# Side-chain swaps in an antibody against a DUF2442 protein

The target is a DUF2442 domain-containing protein from the Terrabacteria group.

Target sequence: MLNFPNVKHVSPLPEQRIEIQYENGETKIFDVSPYIKGSWYGQLANPDIFATVHPAGDTVMWRDGQDIAPHELYELSTPA

Starting antibody Fv, with heavy chain (HC) and light chain (LC) each numbered sequentially: VH: EVQLVQSGPELKKPGASVKVSCKASGYTFTGYGINWVRQAPGQGLEWMGWINTYTGKPTYADDFKGRFVFSLDTSVSTAYLQISSLKAEDTAVYYCERSIRLDNWGQGTLVTVSS VL: DIQVTQSPSSLSASVGDRVTITCITSTDIRRFLNWYQQKPGKVPKLLISGASRLEPGVPSRFSGSGSGTDFTLTISSLQPEDVATYYCLQSKFLPLTFGQGTKVEIK

In silico complex, binder last:
């Protein structure tokens, strides 16, 4: 089982993106928009819900429990 | 429309090498990783690993560390799987797929290794 | 590595029957489980993502349920075109792990 860095800090960005600061010192940008569909993840289209993003170990989570697979978050984000 | 188009079938002898291509279109290639999946005849699906298309860094499942090499040519939005020192048990269909939702698969490339 | 145990390995049912396929994971994967359909000679097709989200164009007779470690794919009324092998995939942890597949046939 592969491990990924823990998220230290995360901030919402325009256009349904998030800026992620990892505990290993990397800062990366992740595009959430491909996930924002359907009744569960579609709730993230609401800016008030989107702004609730917070660190959850090696990933991020929103208020109601939506999260991203750790490897997708880390590997598919791009350097800031 | 997202498309992944793979190279055609290959017939090889043991000991040879093969390079399978996977050409992507309809999206920003470096924004999504590429997974490789193997399916031996009559058997299930097996994740081989993936390549980060932004950095070029591959990650291999344990059984595929060695003779299997993932690579890219980002100028033509193409990922490659190279298998060296081919063995009969490498006979399989090899799929590429785009990461995020795992919903976009190439059509598969049959590699047949026989003496 | 996360183990994914899919059952049954095969089944045979009549048109109109309710079919249930299960996947059990060795650790909590929350809702990071996909279901794929692979018809003979075809590429796998994503049916269900996020344990329960029906993909566009997939007939409503397909449904998925579960979270954590126990997951189910249900075909409410089996049709002839549903003859295929079905796979679950856990996508929370690397390495990604497929179930061994369930071959569905018509009696």
């Amino acid at each position: 089982m592969l491990n990924f860095p823990n998220v230290k800090h995360v901030s919402p960005l325009p256009e349904q993106r998030i800026e992620i600061q990892y505990e290993n010192g990397e800062t990366k940008i992740f595009d959430v928009s491909p996930y924002i569909k359907g009744s569960w993840y579609g709730q993230l289209a609401n800016p008030d819900i989107f702004a609730t993003v917070h660190p959850a170990g090696d990933t991020v989570m929103w208020r109601d429990g939506q999260d991203i697979a750790p490897h997708e978050l880390y590997e598919l984000s791009t350097p800031a | 429309e997202v498309q992944l188009v793979q190279s055609g079938p290959e017939l090889k002898k043991p000991g040879a090498s093969v390079k399978v291509s996977c050409k992507a279109s309809g999206y920003t290639f470096t924004g999504y990783g590429i997974n490789w999946v193997r399916q031996a005849p009559g058997q299930g699906l097996e994740w081989m690993g993936w390549i980060n298309t932004y950095t070029g860094k591959p990650t291999y499942a344990d059984d595929f560390k060695g003779r299997f090499v993932f690579s890219l040519d980002t100028s033509v939005s193409t990922a490659y799987l190279q298998i060296s020192s081919l063995k009969a048990e490498d006979t399989a269909v090899y799929y590429c797929e785009r990461s995020i939702r795992l919903d976009n698969w190439g059509q598969g490339t049959l590699v047949t290794v026989s003496s | 590595d996360i183990q994914v145990t899919q059952s049954p390995s095969s089944l045979s049912a009549s048109v109109g029957d309710r079919v249930t396929i299960t996947c059990i994971t060795s650790t909590d994967i929350r809702r990071f489980l996909n279901w794929y359909q692979q018809k003979p000679g075809k590429v796998p097709k994503l049916l269900i993502s996020g344990a329960s989200r029906l993909e566009p164009g997939v007939p409503s007779r397909f449904s998925g349920s579960g979270s954590g470690t126990d997951f189910t794919l249900t075909i409410s009324s089996l049709q002839p075109e549903d003859v295929a092998t079905y796979y679950c995939l856990q996508s929370k942890f690397l390495p990604l792990t497929f179930g061994q597949g369930t071959k569905v046939e018509i009696k």

All structures and outcomes here are computed predictions, untested by experiment.

## 1. HC G31M + HC S99I

HC Gly31, in CDR-H1, has no steady target contact, while HC Ser99, in CDR-H3, grazes target Leu76. Following both swaps, the antibody is predicted to bind more weakly than the template, the best design so far. The model cannot place the mutant reliably, leaving the cause open.

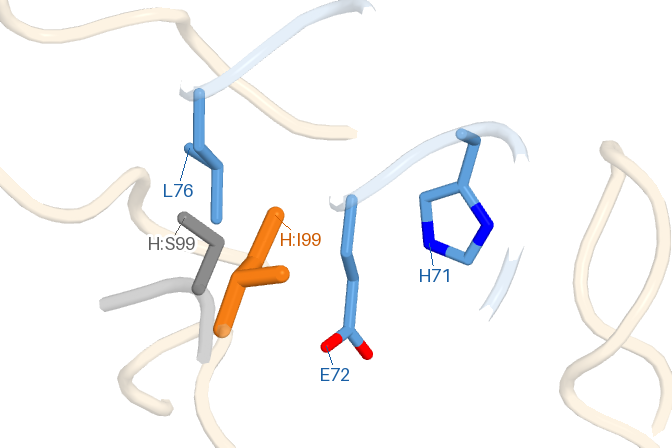
HC S99I near target His71, Glu72 and Leu76, with the old side chain gray, the new one orange and target residues blue. In every panel, a dashed line is a polar contact in that particular model; a bond that most other predictions lack is treated as absent in the text.

## 2. LC F93D

LC Phe93, in CDR-L3, rests against target Met1. Swap in Asp and the antibody ends up a weaker predicted binder. Its placement is uncertain, but a small, charged group is probably a poor partner for methionine.

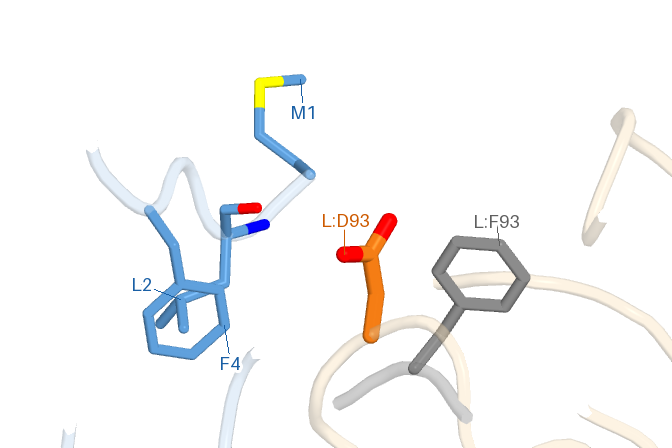
LC F93D near target Met1, Leu2 and Phe4.

## 3. HC G33A

HC Gly33, in CDR-H1, brushes target Leu76. With Ala here, predicted binding persists about unchanged, and the template stays. The added methyl also only skims Leu76. HC Trp50 gains packing on target His71, while LC Asp1 loses its hydrogen bond to target Met1.

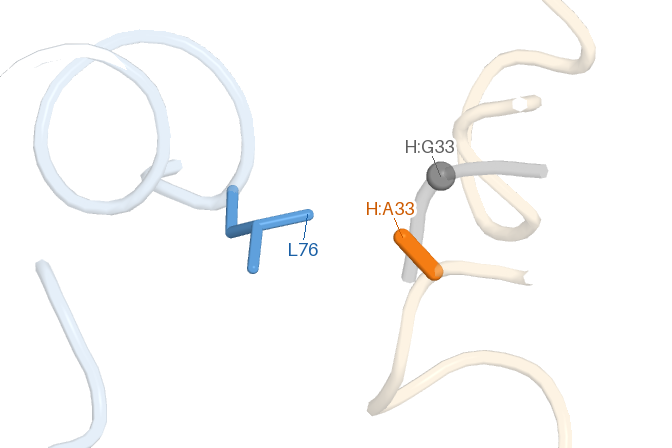
HC G33A beside target Leu76.

## 4. LC L94M

LC Leu94, in CDR-L3, packs against target Leu2, Phe4 and His71 and shares a backbone hydrogen bond with Leu2. If L94M is applied, predicted binding goes down. No dependable pose emerges, though branched leucine may fit here better than a flexible chain.

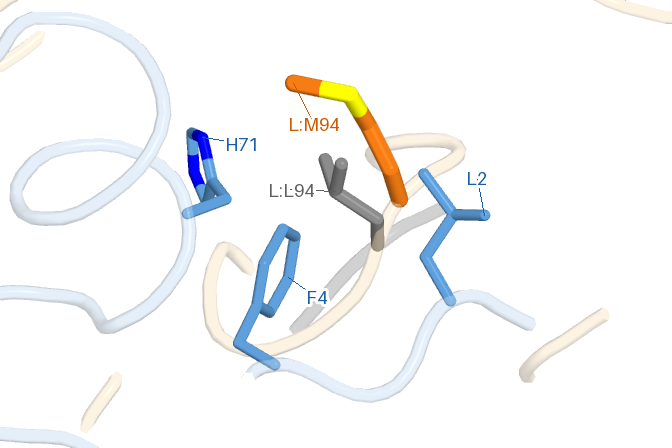
LC L94M with target Leu2, Phe4 and His71.

## 5. LC F32W + LC K92M

LC Phe32, in CDR-L1, lies against the target's Asp67–Ala69 loop, and LC Lys92, in CDR-L3, skims target Ala69, Pro70 and His71. Consider both swaps together: predicted affinity is sharply lowered. The mutant has no trustworthy placement, and neither swap can be singled out.

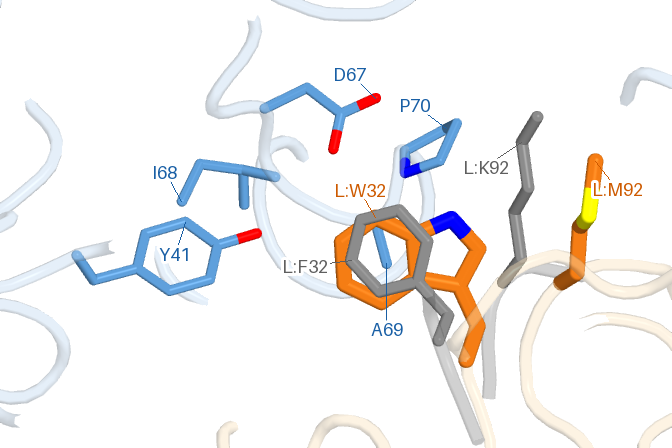
LC F32W + LC K92M near target Tyr41 and Asp67–Pro70.

## 6. HC Y54R

HC Tyr54, in CDR-H2, leans on target Thr78. Following Y54R, the antibody is predicted to bind more strongly, and this mutant becomes the template.

Arginine keeps that packing and hydrogen-bonds to the backbone of target Ser77, so a long donor side chain seems to suit this loop. Elsewhere, HC Trp50 packs on target His71, and the HC Ile100 backbone bonds to target Glu72.

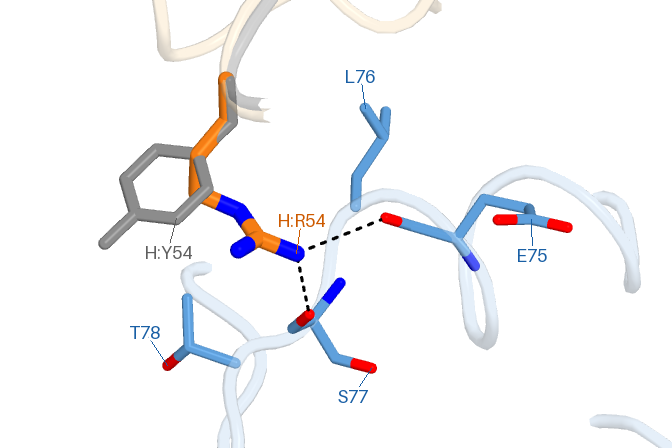
HC Y54R with target Glu75–Thr78, the old binder laid onto the new pose.

## 7. HC R98N + LC L96Y

HC Arg98, in CDR-H3, sits near the like charge of target Lys37, and LC Leu96, in CDR-L3, just reaches target His71. Swap in Asn and Tyr and the antibody ends up a far weaker predicted binder.

Tyr96 packs on and hydrogen-bonds to His71, while Asn98 has no steady contact. HC Ile100 loses its hold on target Glu72 and Leu76, suggesting that CDR-H3 is displaced.

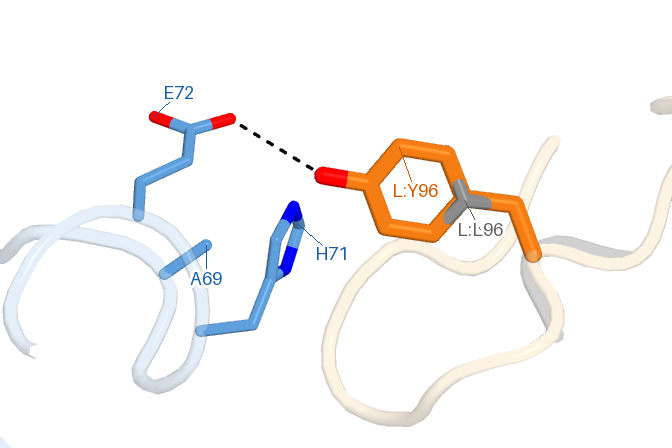
LC L96Y with target Ala69, His71 and Glu72.

## 8. HC R98W + LC F32V

HC Arg98 is close to target Lys37, and LC Phe32 covers target Asp67–Ala69. With this pair of swaps, predicted binding deteriorates.

Trp98 only grazes Lys37, and Val32 seems too short to reach its loop. LC Lys92 gains a salt bridge to target Asp58, but HC Ile100 again lets go of target Glu72 and Leu76. Arg98 may support CDR-H3, though neither mutant isolates it.

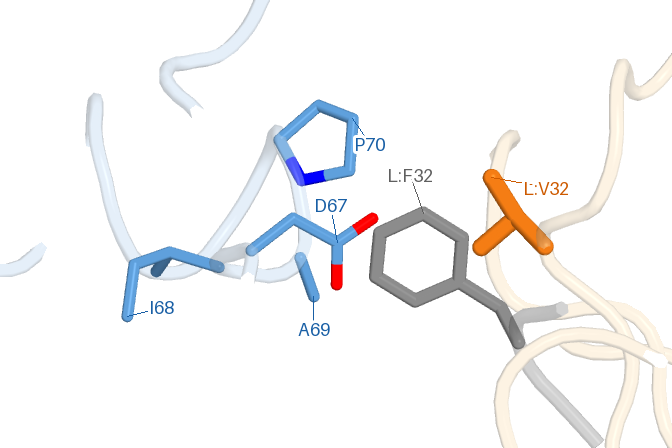
LC F32V near target Asp67–Pro70.

## 9. HC L102Y

HC Leu102, in CDR-H3, makes no lasting target contact. If L102Y is applied, predicted binding goes up, and the swap joins HC Y54R in the template.

Tyrosine hydrogen-bonds to target His71 and Glu72, reaching a polar helical patch with chemistry that leucine lacks. This apparently outweighs losing HC Trp50's packing on His71 and HC Ile100's bond to Glu72.

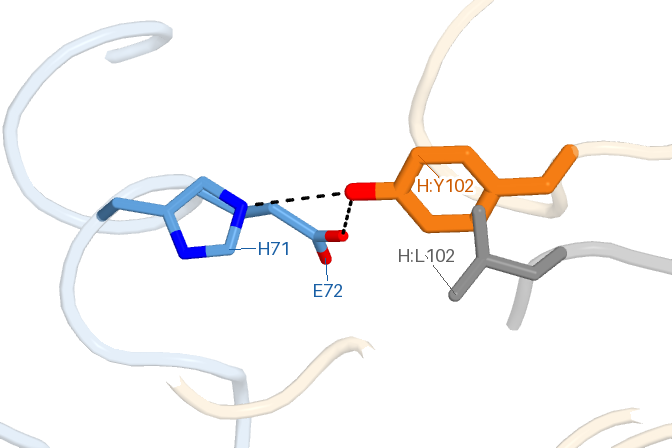
HC L102Y with target His71 and Glu72.

## 10. LC F32W

LC Phe32 packs along target Asp67, Ile68 and Ala69. Consider F32W alone: predicted affinity is lowered.

Tryptophan packs on target Tyr35 and Ile68 and hydrogen-bonds to Asp67, which also gains a salt bridge from LC Lys92. These contacts do not readily explain the drop, though the larger ring gives up Ala69 and may fit the loop less well.

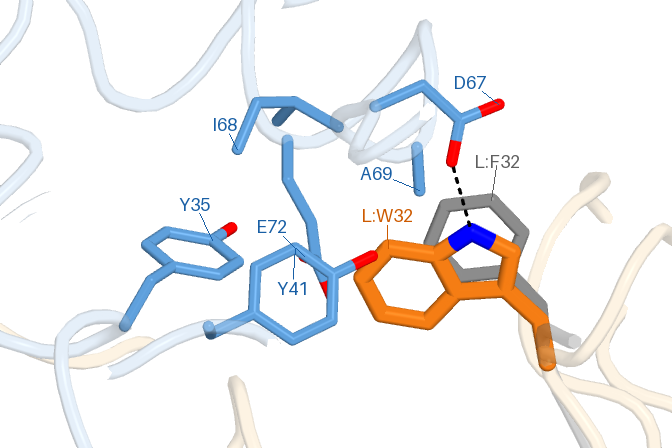
LC F32W among target Tyr35, Tyr41, Asp67–Ala69 and Glu72.

## 11. HC I100V + LC L94K

HC Ile100, in CDR-H3, packs against target Pro34, Tyr35 and Leu76, while LC Leu94 holds target Leu2 and His71. Following both swaps, the antibody is predicted to bind more weakly.

Val100 touches Tyr35 and target Glu72 but misses Pro34 and Leu76. Lys94 keeps His71, drops Leu2 and takes a salt bridge to target Glu75 as HC Lys57 loses one. Despite some polar gains elsewhere, the lost hydrophobic packing is a plausible cost.

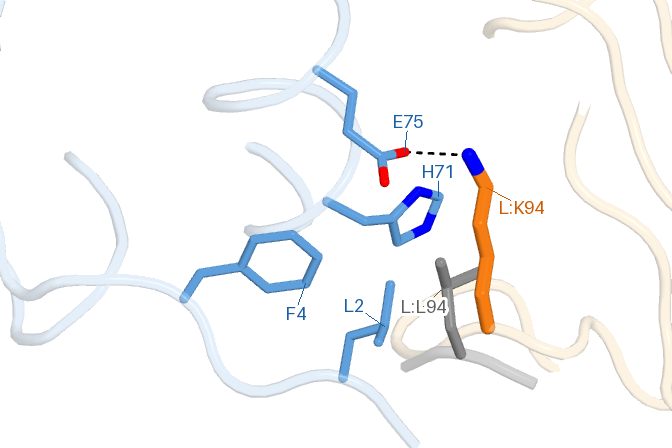
LC L94K with target Leu2, Phe4, His71 and Glu75.

## 12. LC F32R + LC P95I

LC Phe32 sits on target Asp67–Ala69, and LC Pro95, in CDR-L3, brushes target Met1. Swap in Arg and Ile and the antibody ends up a much weaker predicted binder.

Arg32 forms a salt bridge with Asp67 and keeps Ala69 but leaves Ile68, while Ile95 has no steady contact. Proline often shapes CDR-L3 here, so either swap could be responsible.

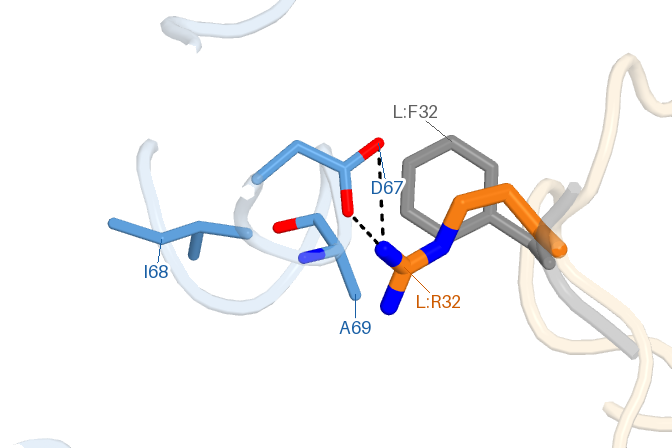
LC F32R with target Asp67–Ala69, the old binder laid onto the new pose.

## 13. HC N52H

HC Asn52, in CDR-H2, hydrogen-bonds to the backbone of target Glu75. With His in its place, predicted binding deteriorates.

That bond survives, but HC Arg54 loses its bond to target Ser77 and HC Lys57 its salt bridge to Glu75. The bulkier ring may nudge its neighbors out of position.

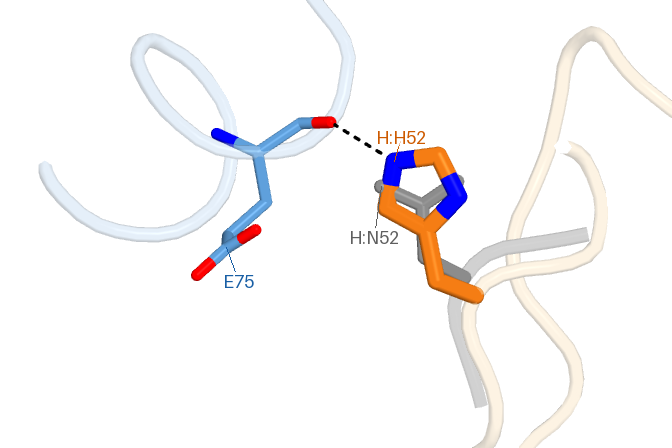
HC N52H beside target Glu75.

## 14. LC R30I + LC F93V

LC Arg30, in CDR-L1, forms a salt bridge with target Asp67, and LC Phe93 rests on target Met1. If both swaps are applied, predicted binding goes down steeply. Neither new residue keeps a steady contact, so losing the charge pair, the aromatic packing or both is the likely cause.

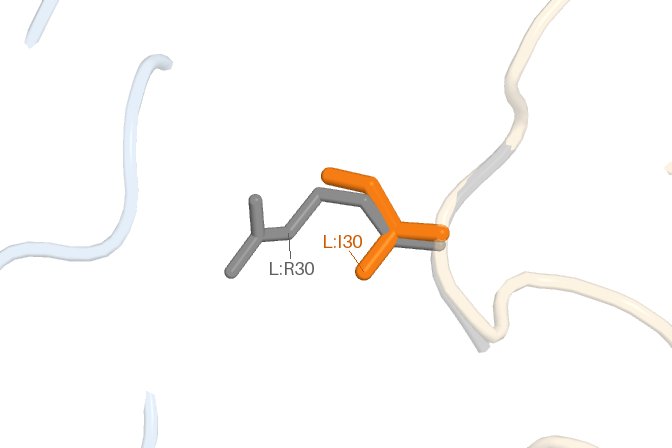
LC R30I, the old binder laid onto the new pose, with no target residue close enough to draw.

## 15. HC R101P + LC R53N

HC Arg101, in CDR-H3, lies near the positive charge of target Lys37, while LC Arg53, in CDR-L2, has no steady contact. Consider both swaps together: predicted affinity is greatly raised, and both enter the template.

Pro101 packs on target Pro34 and Lys37. Asn53 nestles against target Gly38, Trp40 and Tyr41 and hydrogen-bonds to the backbone of Lys37, Ser39, Trp40 and Tyr41. HC Asp103 gains a salt bridge to Lys37, and HC Ile100 reaches target Phe30 and Glu72.

Shedding positive charge may let this target loop approach, though the credit cannot be divided between the swaps. HC Arg54's packing on target Thr78, HC Lys57's bridge to target Glu75 and HC Tyr102's bond to target His71 are lost.

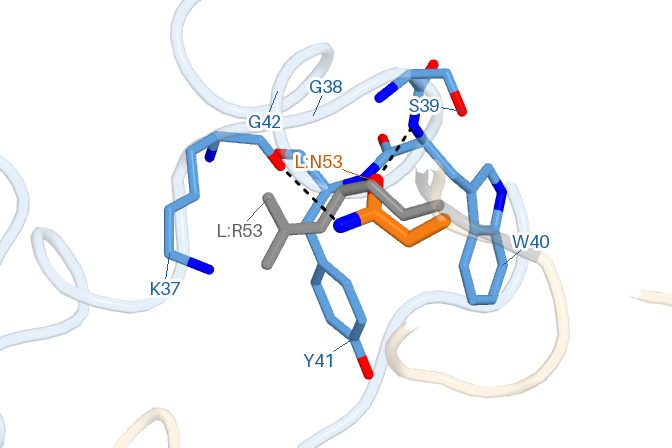
LC R53N with target Lys37–Gly42, the old binder laid onto the new pose.

## What the target wants from a binder

The best design carries HC Y54R + HC R101P + HC L102Y + LC R53N. It has a confidently modelled interface and is predicted to bind far better than the start.

Final sequence: VH: EVQLVQSGPELKKPGASVKVSCKASGYTFTGYGINWVRQAPGQGLEWMGWINTRTGKPTYADDFKGRFVFSLDTSVSTAYLQISSLKAEDTAVYYCERSIPYDNWGQGTLVTVSS VL: DIQVTQSPSSLSASVGDRVTITCITSTDIRRFLNWYQQKPGKVPKLLISGASNLEPGVPSRFSGSGSGTDFTLTISSLQPEDVATYYCLQSKFLPLTFGQGTKVEIK

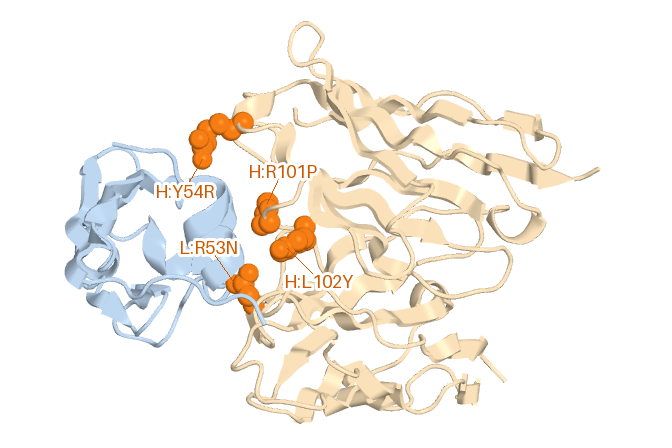
The final complex, with the target pale blue, the binder pale orange and the changed side chains as orange spheres.

Around the target's Lys37–Tyr41 stretch, the predictions favor compact, neutral residues: proline at HC 101 together with asparagine at LC 53. The acidic HC Asp103 and LC Glu55 pair with target Lys37.

On the target's helices, they favor hydrophobic packing from HC Ile100, HC Trp50 and LC Leu94. Polar support comes from HC Tyr102 at target Glu72 and the small HC Asn52 at the target Glu75 backbone. Arginine is preferred to tyrosine at HC 54, although it ends up near the like charge of target Lys28.

At the target's Asp67–Ala69 loop, they favor LC Phe32 for packing and LC Arg30 for charge pairing. Every mutant replacing LC Phe32, LC Phe93, LC Leu94 or HC Arg98 is predicted to bind worse, though often with a second swap present. Avoid disturbing these positions, and avoid trading close packing for an extra salt bridge or hydrogen bond.